Scientist: The target is the tRNA threonylcarbamoyladenosine biosynthesis protein TsaE from Flexistipes: MNYTETTKDINELAEIIEKHKDKLLDNIVLLNGALGAGKTTFVKKFAEAVCSNYTVSSPTFTIMQKYETAANPIYHFDLYRIESIDELEMTGFFEYIDYPGTIFIEWAEKFDIGSFLDNFITISIKQLEDGKRKYVLEVIGGDISVKC

The starting antibody Fv, numbered sequentially along each chain, is: VH: EVQLVESGAEVKKPGASVKVSCKASGYTFSHHILHWVRQAPGQRLEWMGWINAYNGNTKYSQKFQDRVTITRDTSASTAYMELSSLRSEDTAIYYCARFAPGIIGIPGGLQLYGYEYWGQGTLVTVSS VL: QSALTQPASVSGSPGQSITISCTGTSSNIGYSDYVSWFQQHPGKAPKLMLYDVSNRPSGVSSRFSGSKSGNTASLTISGLQAEDEADYYCSSDGYDEPRVFGGGTKLTVL

A model of the two together, with the target as the first chain:
């Protein structure tokens, strides 16, 4: 399934997130887009939609941030600095993709992370010339279970 | 021992293309990203792009993206950088490199760092 | 896309200490500690001397040290030796590039 959304501002992003939240929740989400396209903002807005009072418990200088919520955690990985699959494996990254929670991964295409996954969602974010943002959401794999 | 050995110097005319090779040894070639960096005479180092040797995925500098192609041959443990539509300002030394990532880690996991390795450089001269 | 600014040249006498500056912006050097320093002798590839501001790779002399304050990183070489005469480059992570380099500084040992 493929969904395309275009926004003028941050308030419209919150509406898009609410519309698709159940597809994203407790799934692996690969974020695509240039630096400054709004990937980190997307994760923060998703966290707000899941839990209005989340906290971040990860230290600086890591490749991961963890959002503590009243429900399952949200994990946000950025693989930008990783230079080999061996480094990625030795950090313990691959253990986290089996953890309960919503897992956002930036630069996943760098190591073709999708090839290790049966089910995931991709979100491609592009800043348009008039200041709008285009979001393309694609559900990959078999059935995505929606749980209440 | 990790080594990156580049092809020999090249002399080209404006408008031609050049393809520089970088043969890797001493490590598992397909597990690492390999970078290309150039240095024109008296100029700073400029990053051109990288390739993931496992899957062939690339990223290019905006400056070079219309003229550069990076490829690899995993059976030969060799990466290639091709620059097309050469101009006199493309006269430079072209390096391949394995970058050190700095300190990386995840809370509760190991923190690690990698080593930096560079090829010897390939001089490309563009003259009429 | 922003270049890092270094002095064009510095000089010192054997045994002295010198400092080379590298000035960026709040978006690169002021934002993170992903700052590296490279030494380059004529005709040779760059050699990594410092990473993450102040860490030395194995085999790099303790005479080389680094620091950062605000948008400026610094490389200090103590006890200058003739073989330290080289070009020195700083780098930081860029927005679209893994490394944005400074213009380089030629160190002359008098």
């Amino acid at each position: 399934m493929n969904y395309t959304e275009t926004t003028k501002d941050i308030n419209e992003l919150a509406e898009i997130i609410e519309k698709h939240k159940d597809k994203l929740l407790d799934n692996i989400v690969l974020l695509n887009g240039a630096l400054g396209a709004g990937k980190t903002t997307f994760v923060k807005k998703f966290a707000e939609a899941v839990c209005s009072n989340y906290t971040v418990s990860s230290p600086t200088f890591t490749i991961m941030q963890k959002y503590e919520t009243a429900a399952n955690p949200i994990y946000h990985f950025d693989l930008y600095r990783i230079e080999s699959i061996d480094e990625l494996e030795m950090t313990g990254f691959f253990e986290y993709i089996d953890y309960p929670g919503t897992i956002f991964i930036e630069w996943a295409e760098k190591f073709d992370i999708g090839s290790f996954l049966d089910n995931f969602i991709t979100i491609s974010i592009k800043q348009l010339e008039d200041g709008k943002r285009k979001y393309v959401l694609e559900v990959i794999g078999g059935d995505i279970s929606v749980k209440c | 021992e990790v080594q990156l050995v580049e092809s020999g110097a090249e002399v080209k005319k404006p408008g031609a293309s050049v393809k520089v090779s970088c043969k890797a040894s001493g490590y598992t070639f397909s597990h690492h990203i390999l970078h290309w960096v150039r240095q024109a005479p008296g100029q700073r180092l400029e990053w051109m792009g990288w390739i993931n040797a496992y899957n062939g995925n690339t990223k290019y500098s905006q400056k070079f993206q219309d003229r550069v192609t990076i490829t690899r041959d995993t059976s030969a443990s060799t990466a290639y950088m091709e620059l097309s539509s050469l101009r006199s300002e493309d006269t430079a030394i072209y390096y391949c490199a394995r970058f050190a990532p700095g300190i990386i880690g995840i809370p509760g996991g190991l923190q690690l760092y990698g080593y930096e390795y560079w090829g010897q450089g390939t001089l490309v001269t563009v003259s009429s | 896309q922003s270049a890092l600014t270094q002095p064009a040249s510095v000089s010192g006498s054997p045994g002295q200490s010198i400092t080379i500056s590298c000035t960026g912006t709040s978006s690169n050097i002021g934002y993170s500690d992903y700052v590296s320093w490279f030494q380059q002798h004529p005709g040779k590839a760059p050699k990594l001397m410092l990473y993450d501001v102040s860490n030395r790779p194995s085999g790099v002399s303790s005479r080389f040290s680094g620091s950062k304050s605000g948008n400026t990183a610094s490389l200090t070489i103590s006890g200058l030796q003739a073989e330290d005469e080289a070009d020195y480059y700083c780098s930081s992570d860029g927005y679209d590039e893994p490394r944005v380099f400074g213009g380089g500084t030629k160190l002359t040992v008098l």

Colleague: Every structure and every effect on binding here is a computer prediction, not a measurement.

Scientist: What does VH H31M/I103N do?

Colleague: It comes out far behind the starting design in the prediction. VH H31 lies against target I85 and D86, with a backbone hydrogen bond to I85 and another hydrogen bond to D86. VH I103 only grazes target F61 and R81. The mutant cannot be placed reliably, but losing histidine's polar ring beside an aspartate may be the cost.

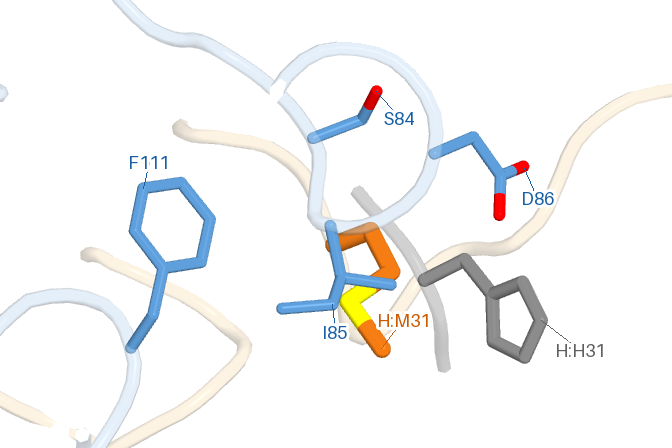
VH H31M overlaid on the earlier pose near target I85 and D86, with the old side chain gray, the new one orange and target residues blue. The close-ups each come from a single predicted structure, whose polar contacts are dashed; some don't hold up in repeat predictions, and the text doesn't count them.

Scientist: And VH I104V/I106L/G114M?

Colleague: That falls far behind the start. Originally, VH I104 touches target I63, I82 and E87, while VH I106 nestles among target I63, M64, F77, T91, F93 and Y96. VH G114 just brushes target E87. The new contacts are uncertain. Reshaping side chains on that largely hydrophobic patch could spoil the fit, or methionine could crowd the loop.

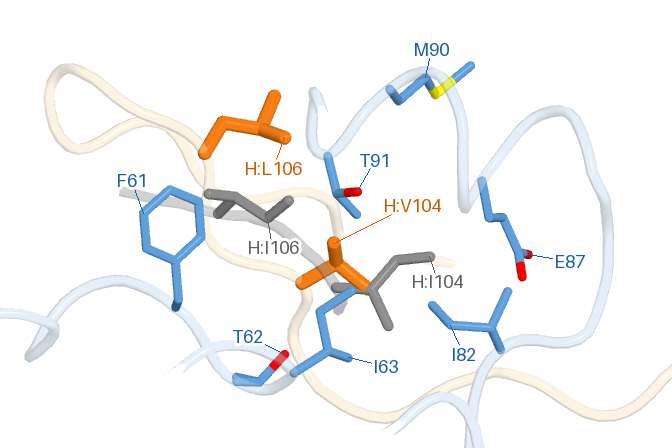
VH I106L and I104V, with target I63, I82, E87 and T91.

Scientist: How about VH I33F/G105V?

Colleague: The prediction puts it far behind, with no dependable binding arrangement. VH I33 bonds backbone to backbone with target E83 and rests against target K110 and F111. VH G105 makes a similar bond to target I63. A rigid ring may fit poorly at VH 33, though the valine could also contribute.

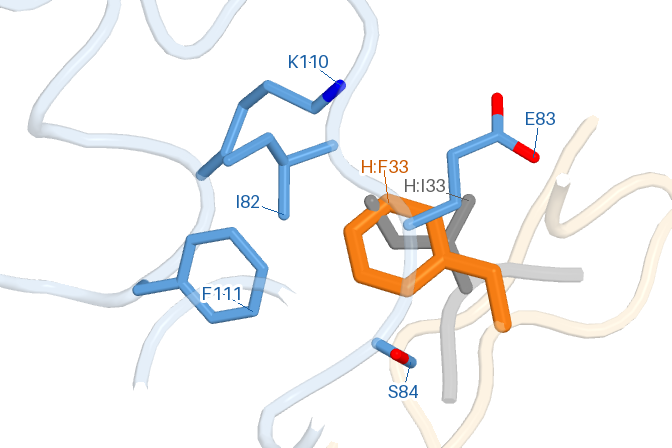
VH I33F, with target E83, K110 and F111.

Scientist: What if the pair is VH I33F/I104L?

Colleague: It also comes out far behind, its placement unresolved. The shared phenylalanine adds to the suspicion of crowding near target K110 and F111. Still, leucine changes the branching of VH 104 where it meets target I63 and I82, so neither mutation is isolated.

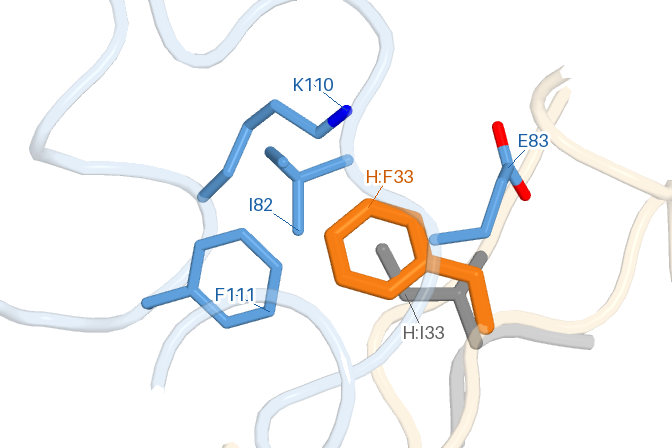
VH I33F, with target I82, E83, K110 and F111.

Scientist: Where does VH N52E/K59H land?

Colleague: Far behind the start. VH N52 hydrogen-bonds to the backbone of target K110, and VH K59 leans on target W107. No trustworthy complex emerges for the mutant. Asparagine can donate a hydrogen bond to a backbone carbonyl and charged glutamate cannot, which may matter here. Histidine also lacks lysine's flexible reach.

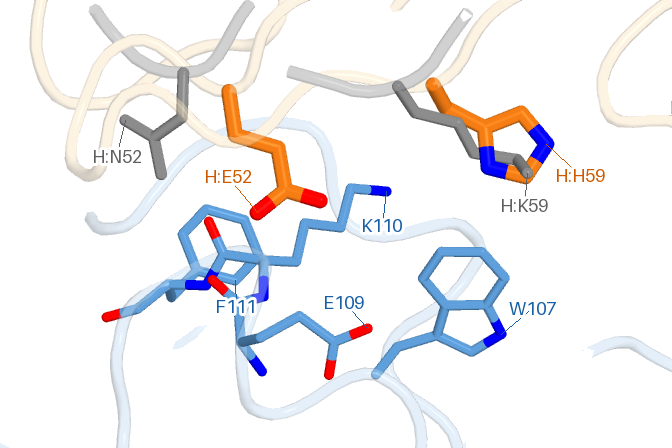
VH N52E/K59H overlaid on the earlier pose, with target W107, E109 and K110.

Scientist: And VH N52Q with VL G94D?

Colleague: This design trails far behind in the prediction, without a clear pose. Glutamine keeps the amide, but its extra length may misalign the bond to target K110. VL G94 uses its backbone to bond with target Y80, and aspartate adds a charge there that might be poorly accommodated.

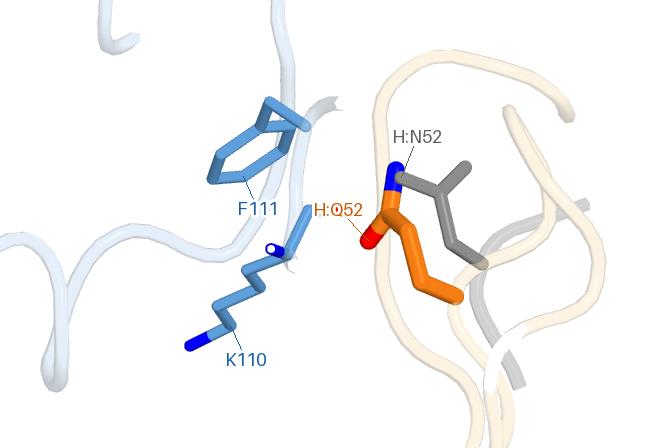
VH N52Q overlaid on the earlier pose, with target K110 and F111.

Scientist: What happens with VH G105S and VL D33N?

Colleague: They come out far behind. The original contacts are the backbone bond from VH G105 to target I63 and VL D33 resting against target F61. Either could in principle survive these modest changes, and with the mutant's position uncertain, the contacts don't explain the drop.

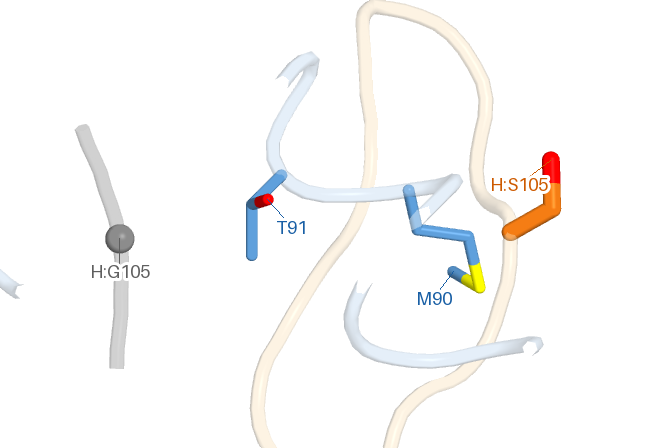
VH G105S overlaid on the earlier pose, with target M90 and T91.

Scientist: How does VH I33V/W50Y/I106P fare?

Colleague: It ends up far behind, with no reliable structure for the complex. VH I33 and W50 both touch target K110, and both become smaller. Proline restricts the backbone and offers less side chain to the patch around target F77 and F93. Looser packing is a plausible cause at either site.

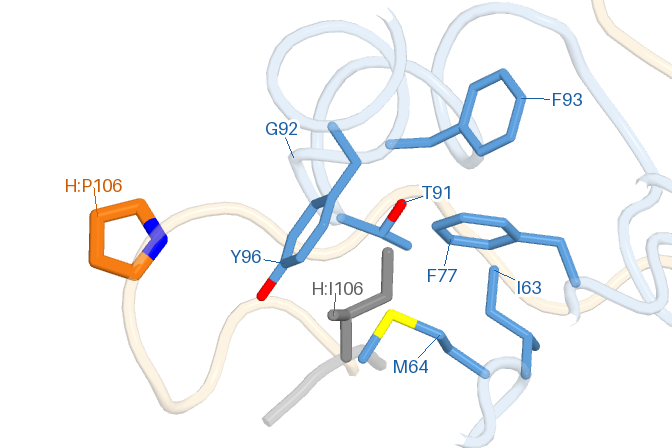
VH I106P overlaid on the earlier pose, with target I63, M64, F77, F93 and Y96.

Scientist: And VH F99N/G114T?

Colleague: Far behind in the prediction, so the start remains the running best. VH F99 lies against target E83, and VH G114 skims target E87. The new geometry is unsettled, but asparagine may cover that surface less well than a ring, or threonine may strain the loop.

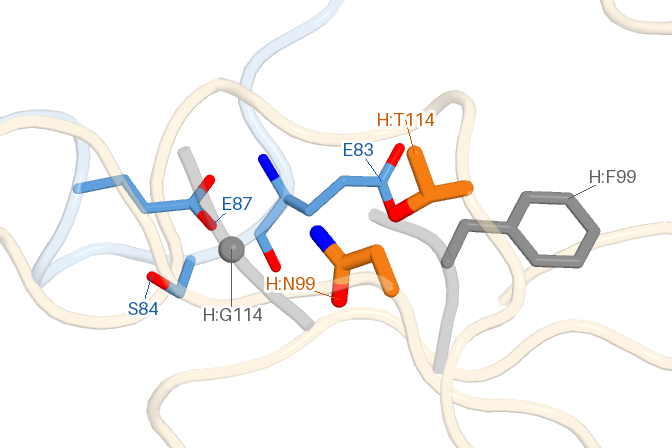
VH F99N/G114T overlaid on the earlier pose, with target E83, S84 and E87.

Scientist: What about VH N55F with VL G94L?

Colleague: That comes out ahead in the prediction, and both mutations carry forward. VH N55 only grazes target E109 through D112, whereas phenylalanine settles against target F111, D112 and F116. VL L94 gives up the backbone bond to target Y80 and makes no lasting contact. The ring meeting other aromatic rings seems the likelier benefit, although the mutations aren't separated.

Elsewhere, VH G105 gains a backbone bond to target T62, VH P107 meets target F61, and VL Y31 meets target L35. VL D33 and Y95 lose their contacts with those last two residues, and VH P101 loses its bond to target R81.

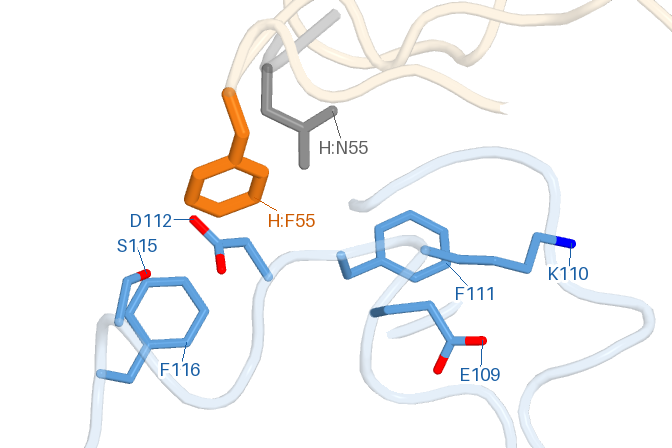
VH N55F, with target F111, D112 and F116.

Scientist: On that background, what does VH P107L with VL D93G do?

Colleague: It drops far behind the running best and has no convincing pose. Beforehand, VH P107 touches target F61 and T91, while VL D93 both contacts and hydrogen-bonds to target Y80. Removing a proline and adding a glycine could loosen both loops, and glycine leaves no side chain to meet the tyrosine.

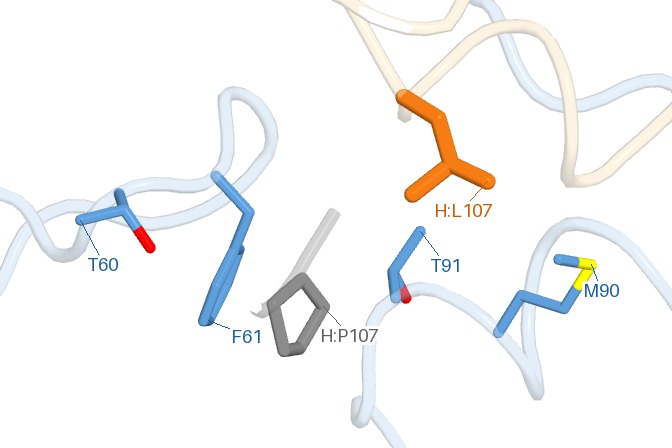
VH P107L overlaid on the earlier pose, with target F61, M90 and T91.

Scientist: And VH I33K/W50Y?

Colleague: The prediction leaves it far behind. Both original residues lie against target K110, and the replacements' contacts can't be read reliably. Although target E83 offers an opposite charge, the new lysine may be repelled by target K110 or be costly to bury. Tyrosine also supplies less surface than tryptophan.

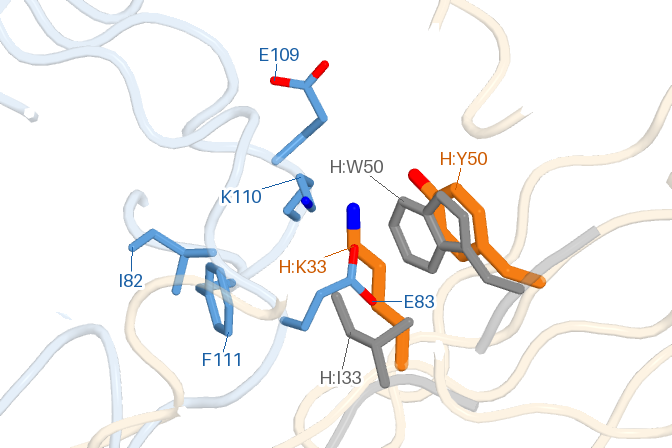
VH I33K/W50Y overlaid on the earlier pose, with target E83, K110 and F111.

Scientist: How about VH I33M/G105I with VL D93I?

Colleague: This design comes out ahead and becomes the running best, with all three mutations kept. VH M33 retains the backbone bond to target E83 and contact with E83 and K110, but no longer with target F111. VH I105 trades a backbone bond to target T62 for contact with target M90, so glycine isn't essential there. VL I93 loses the hydrogen bond to target Y80 but lies against both Y80 and target W107.

Meanwhile, VH Y54 and F55 reach target I85 and VH W50 reaches target E109, while VL Y31 leaves target L35 and VL D96 leaves target W107. Added hydrophobic contact may outweigh the lost bonds, but no single mutation can take the credit.

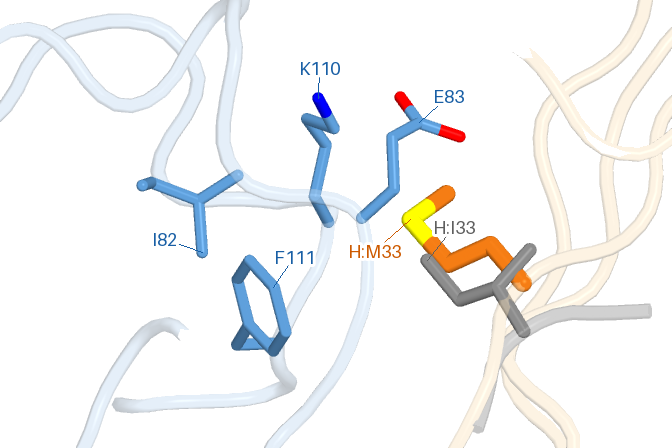
VH I33M, with target I82, E83, K110 and F111.

Scientist: What comes of VH G102S with VL Y34L?

Colleague: It comes out far behind the running best. VH G102 hardly meets target E87, while serine touches and hydrogen-bonds to target R81. Leucine at VL 34 still contacts target Y80 and R81, but loses the tyrosine's contact and hydrogen bond with target D78. That loss may outweigh serine's gain, though other contacts shift too. For example, VH W50 and Y54 leave target E109 and I85, and VL Y31 moves from target A37 to L35.

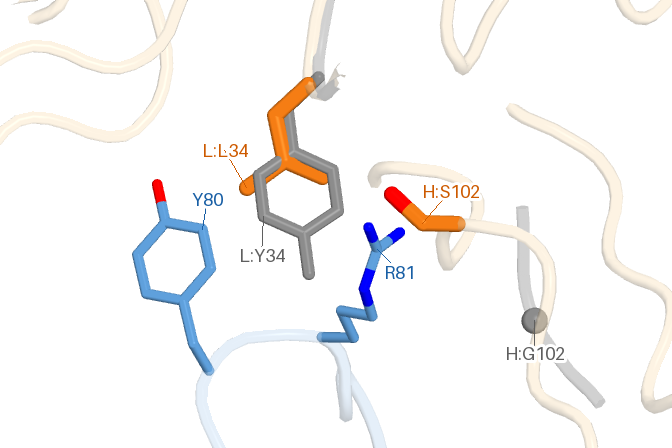
VL Y34L and VH G102S near target Y80 and R81, with the old binder overlaid on the new pose.

Scientist: And VH H32N/N52Q/G102N?

Colleague: Far behind in the prediction, with its placement in doubt. VH H32 bonds to the backbone of target E83 and touches target S84, while VH N52 bonds to the backbone of target K110. Such bonds need precise spacing, which these replacements may upset. Asparagine also adds bulk at VH 102, close to target E87.

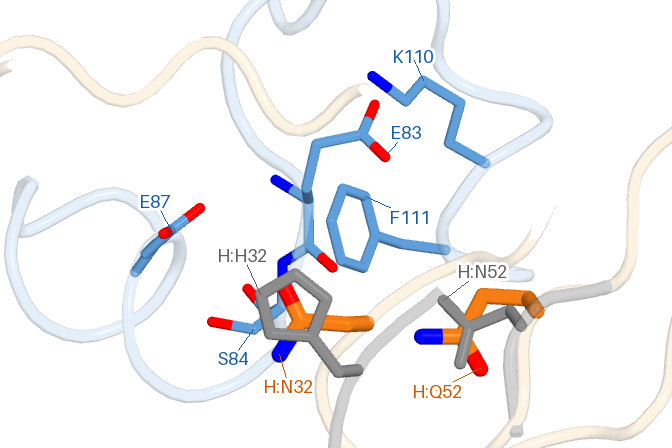
VH H32N/N52Q overlaid on the earlier pose, with target E83, S84 and K110.

Scientist: What about VH Y54W/F99I with VL Y34D?

Colleague: It falls far behind and yields no dependable complex. In the running best, VH Y54 rests on target I85, VH F99 scarcely reaches target E83, and VL Y34 engages target D78, Y80 and R81. Aspartate removes that ring and could repel target D78, though the VH mutations may hurt as well.

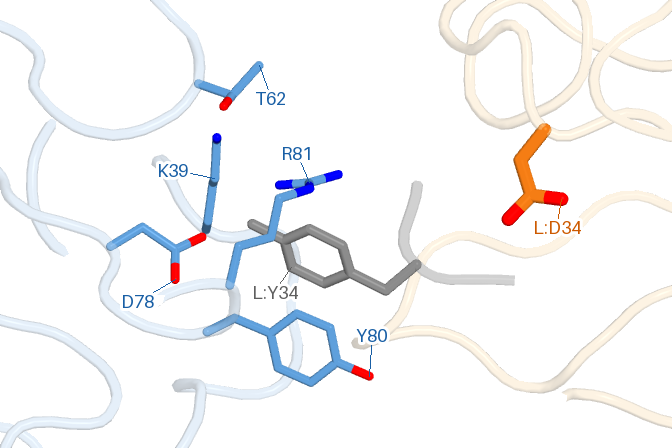
VL Y34D overlaid on the earlier pose, with target D78, Y80 and R81.

Scientist: Which design is best overall?

Colleague: The one carrying VH I33M/N55F/G105I and VL D93I/G94L. It comes out far ahead of the start, with a confidently predicted interface: VH: EVQLVESGAEVKKPGASVKVSCKASGYTFSHHMLHWVRQAPGQRLEWMGWINAYFGNTKYSQKFQDRVTITRDTSASTAYMELSSLRSEDTAIYYCARFAPGIIIIPGGLQLYGYEYWGQGTLVTVSS VL: QSALTQPASVSGSPGQSITISCTGTSSNIGYSDYVSWFQQHPGKAPKLMLYDVSNRPSGVSSRFSGSKSGNTASLTISGLQAEDEADYYCSSILYDEPRVFGGGTKLTVL

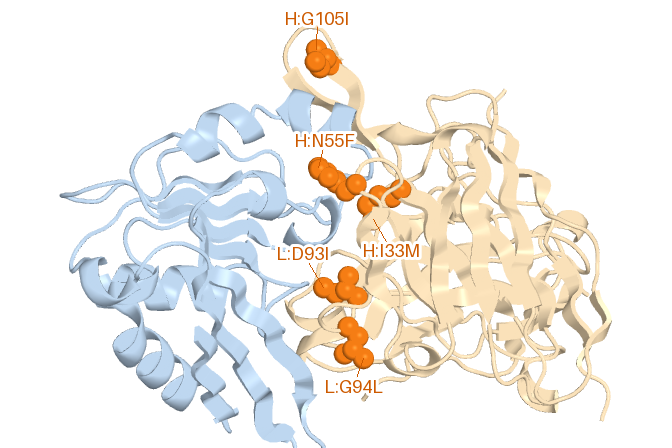
The whole final complex, with the target pale blue, the binder pale orange and side chains that differ from the start as orange spheres.

Scientist: So what does this target want from a binder?

Colleague: The predictions favor a hydrogen-bonded core flanked by hydrophobic contacts. VH H31, H32, M33 and H35 hold target E83 through D86, while VH N52 and N57 bond to the backbone of target K110 and E109, beside VH W50. VL Y34 offers a ring and a hydrogen bond around target D78, Y80 and R81, and VL D52 forms a salt bridge with target R81.

Around that core, they favor an aromatic at VH 55 for target I85, F111 and F116, and aliphatic side chains at VH 105 for target M90 and at VL 93 for target Y80 and W107. At VH 33, methionine or isoleucine fits, while designs with phenylalanine, valine or lysine fall behind. The predictions also argue against lengthening VH N52, shrinking VH W50 or replacing VL Y34 with leucine or aspartate. Since every design changes several residues together, each of these preferences remains an inference.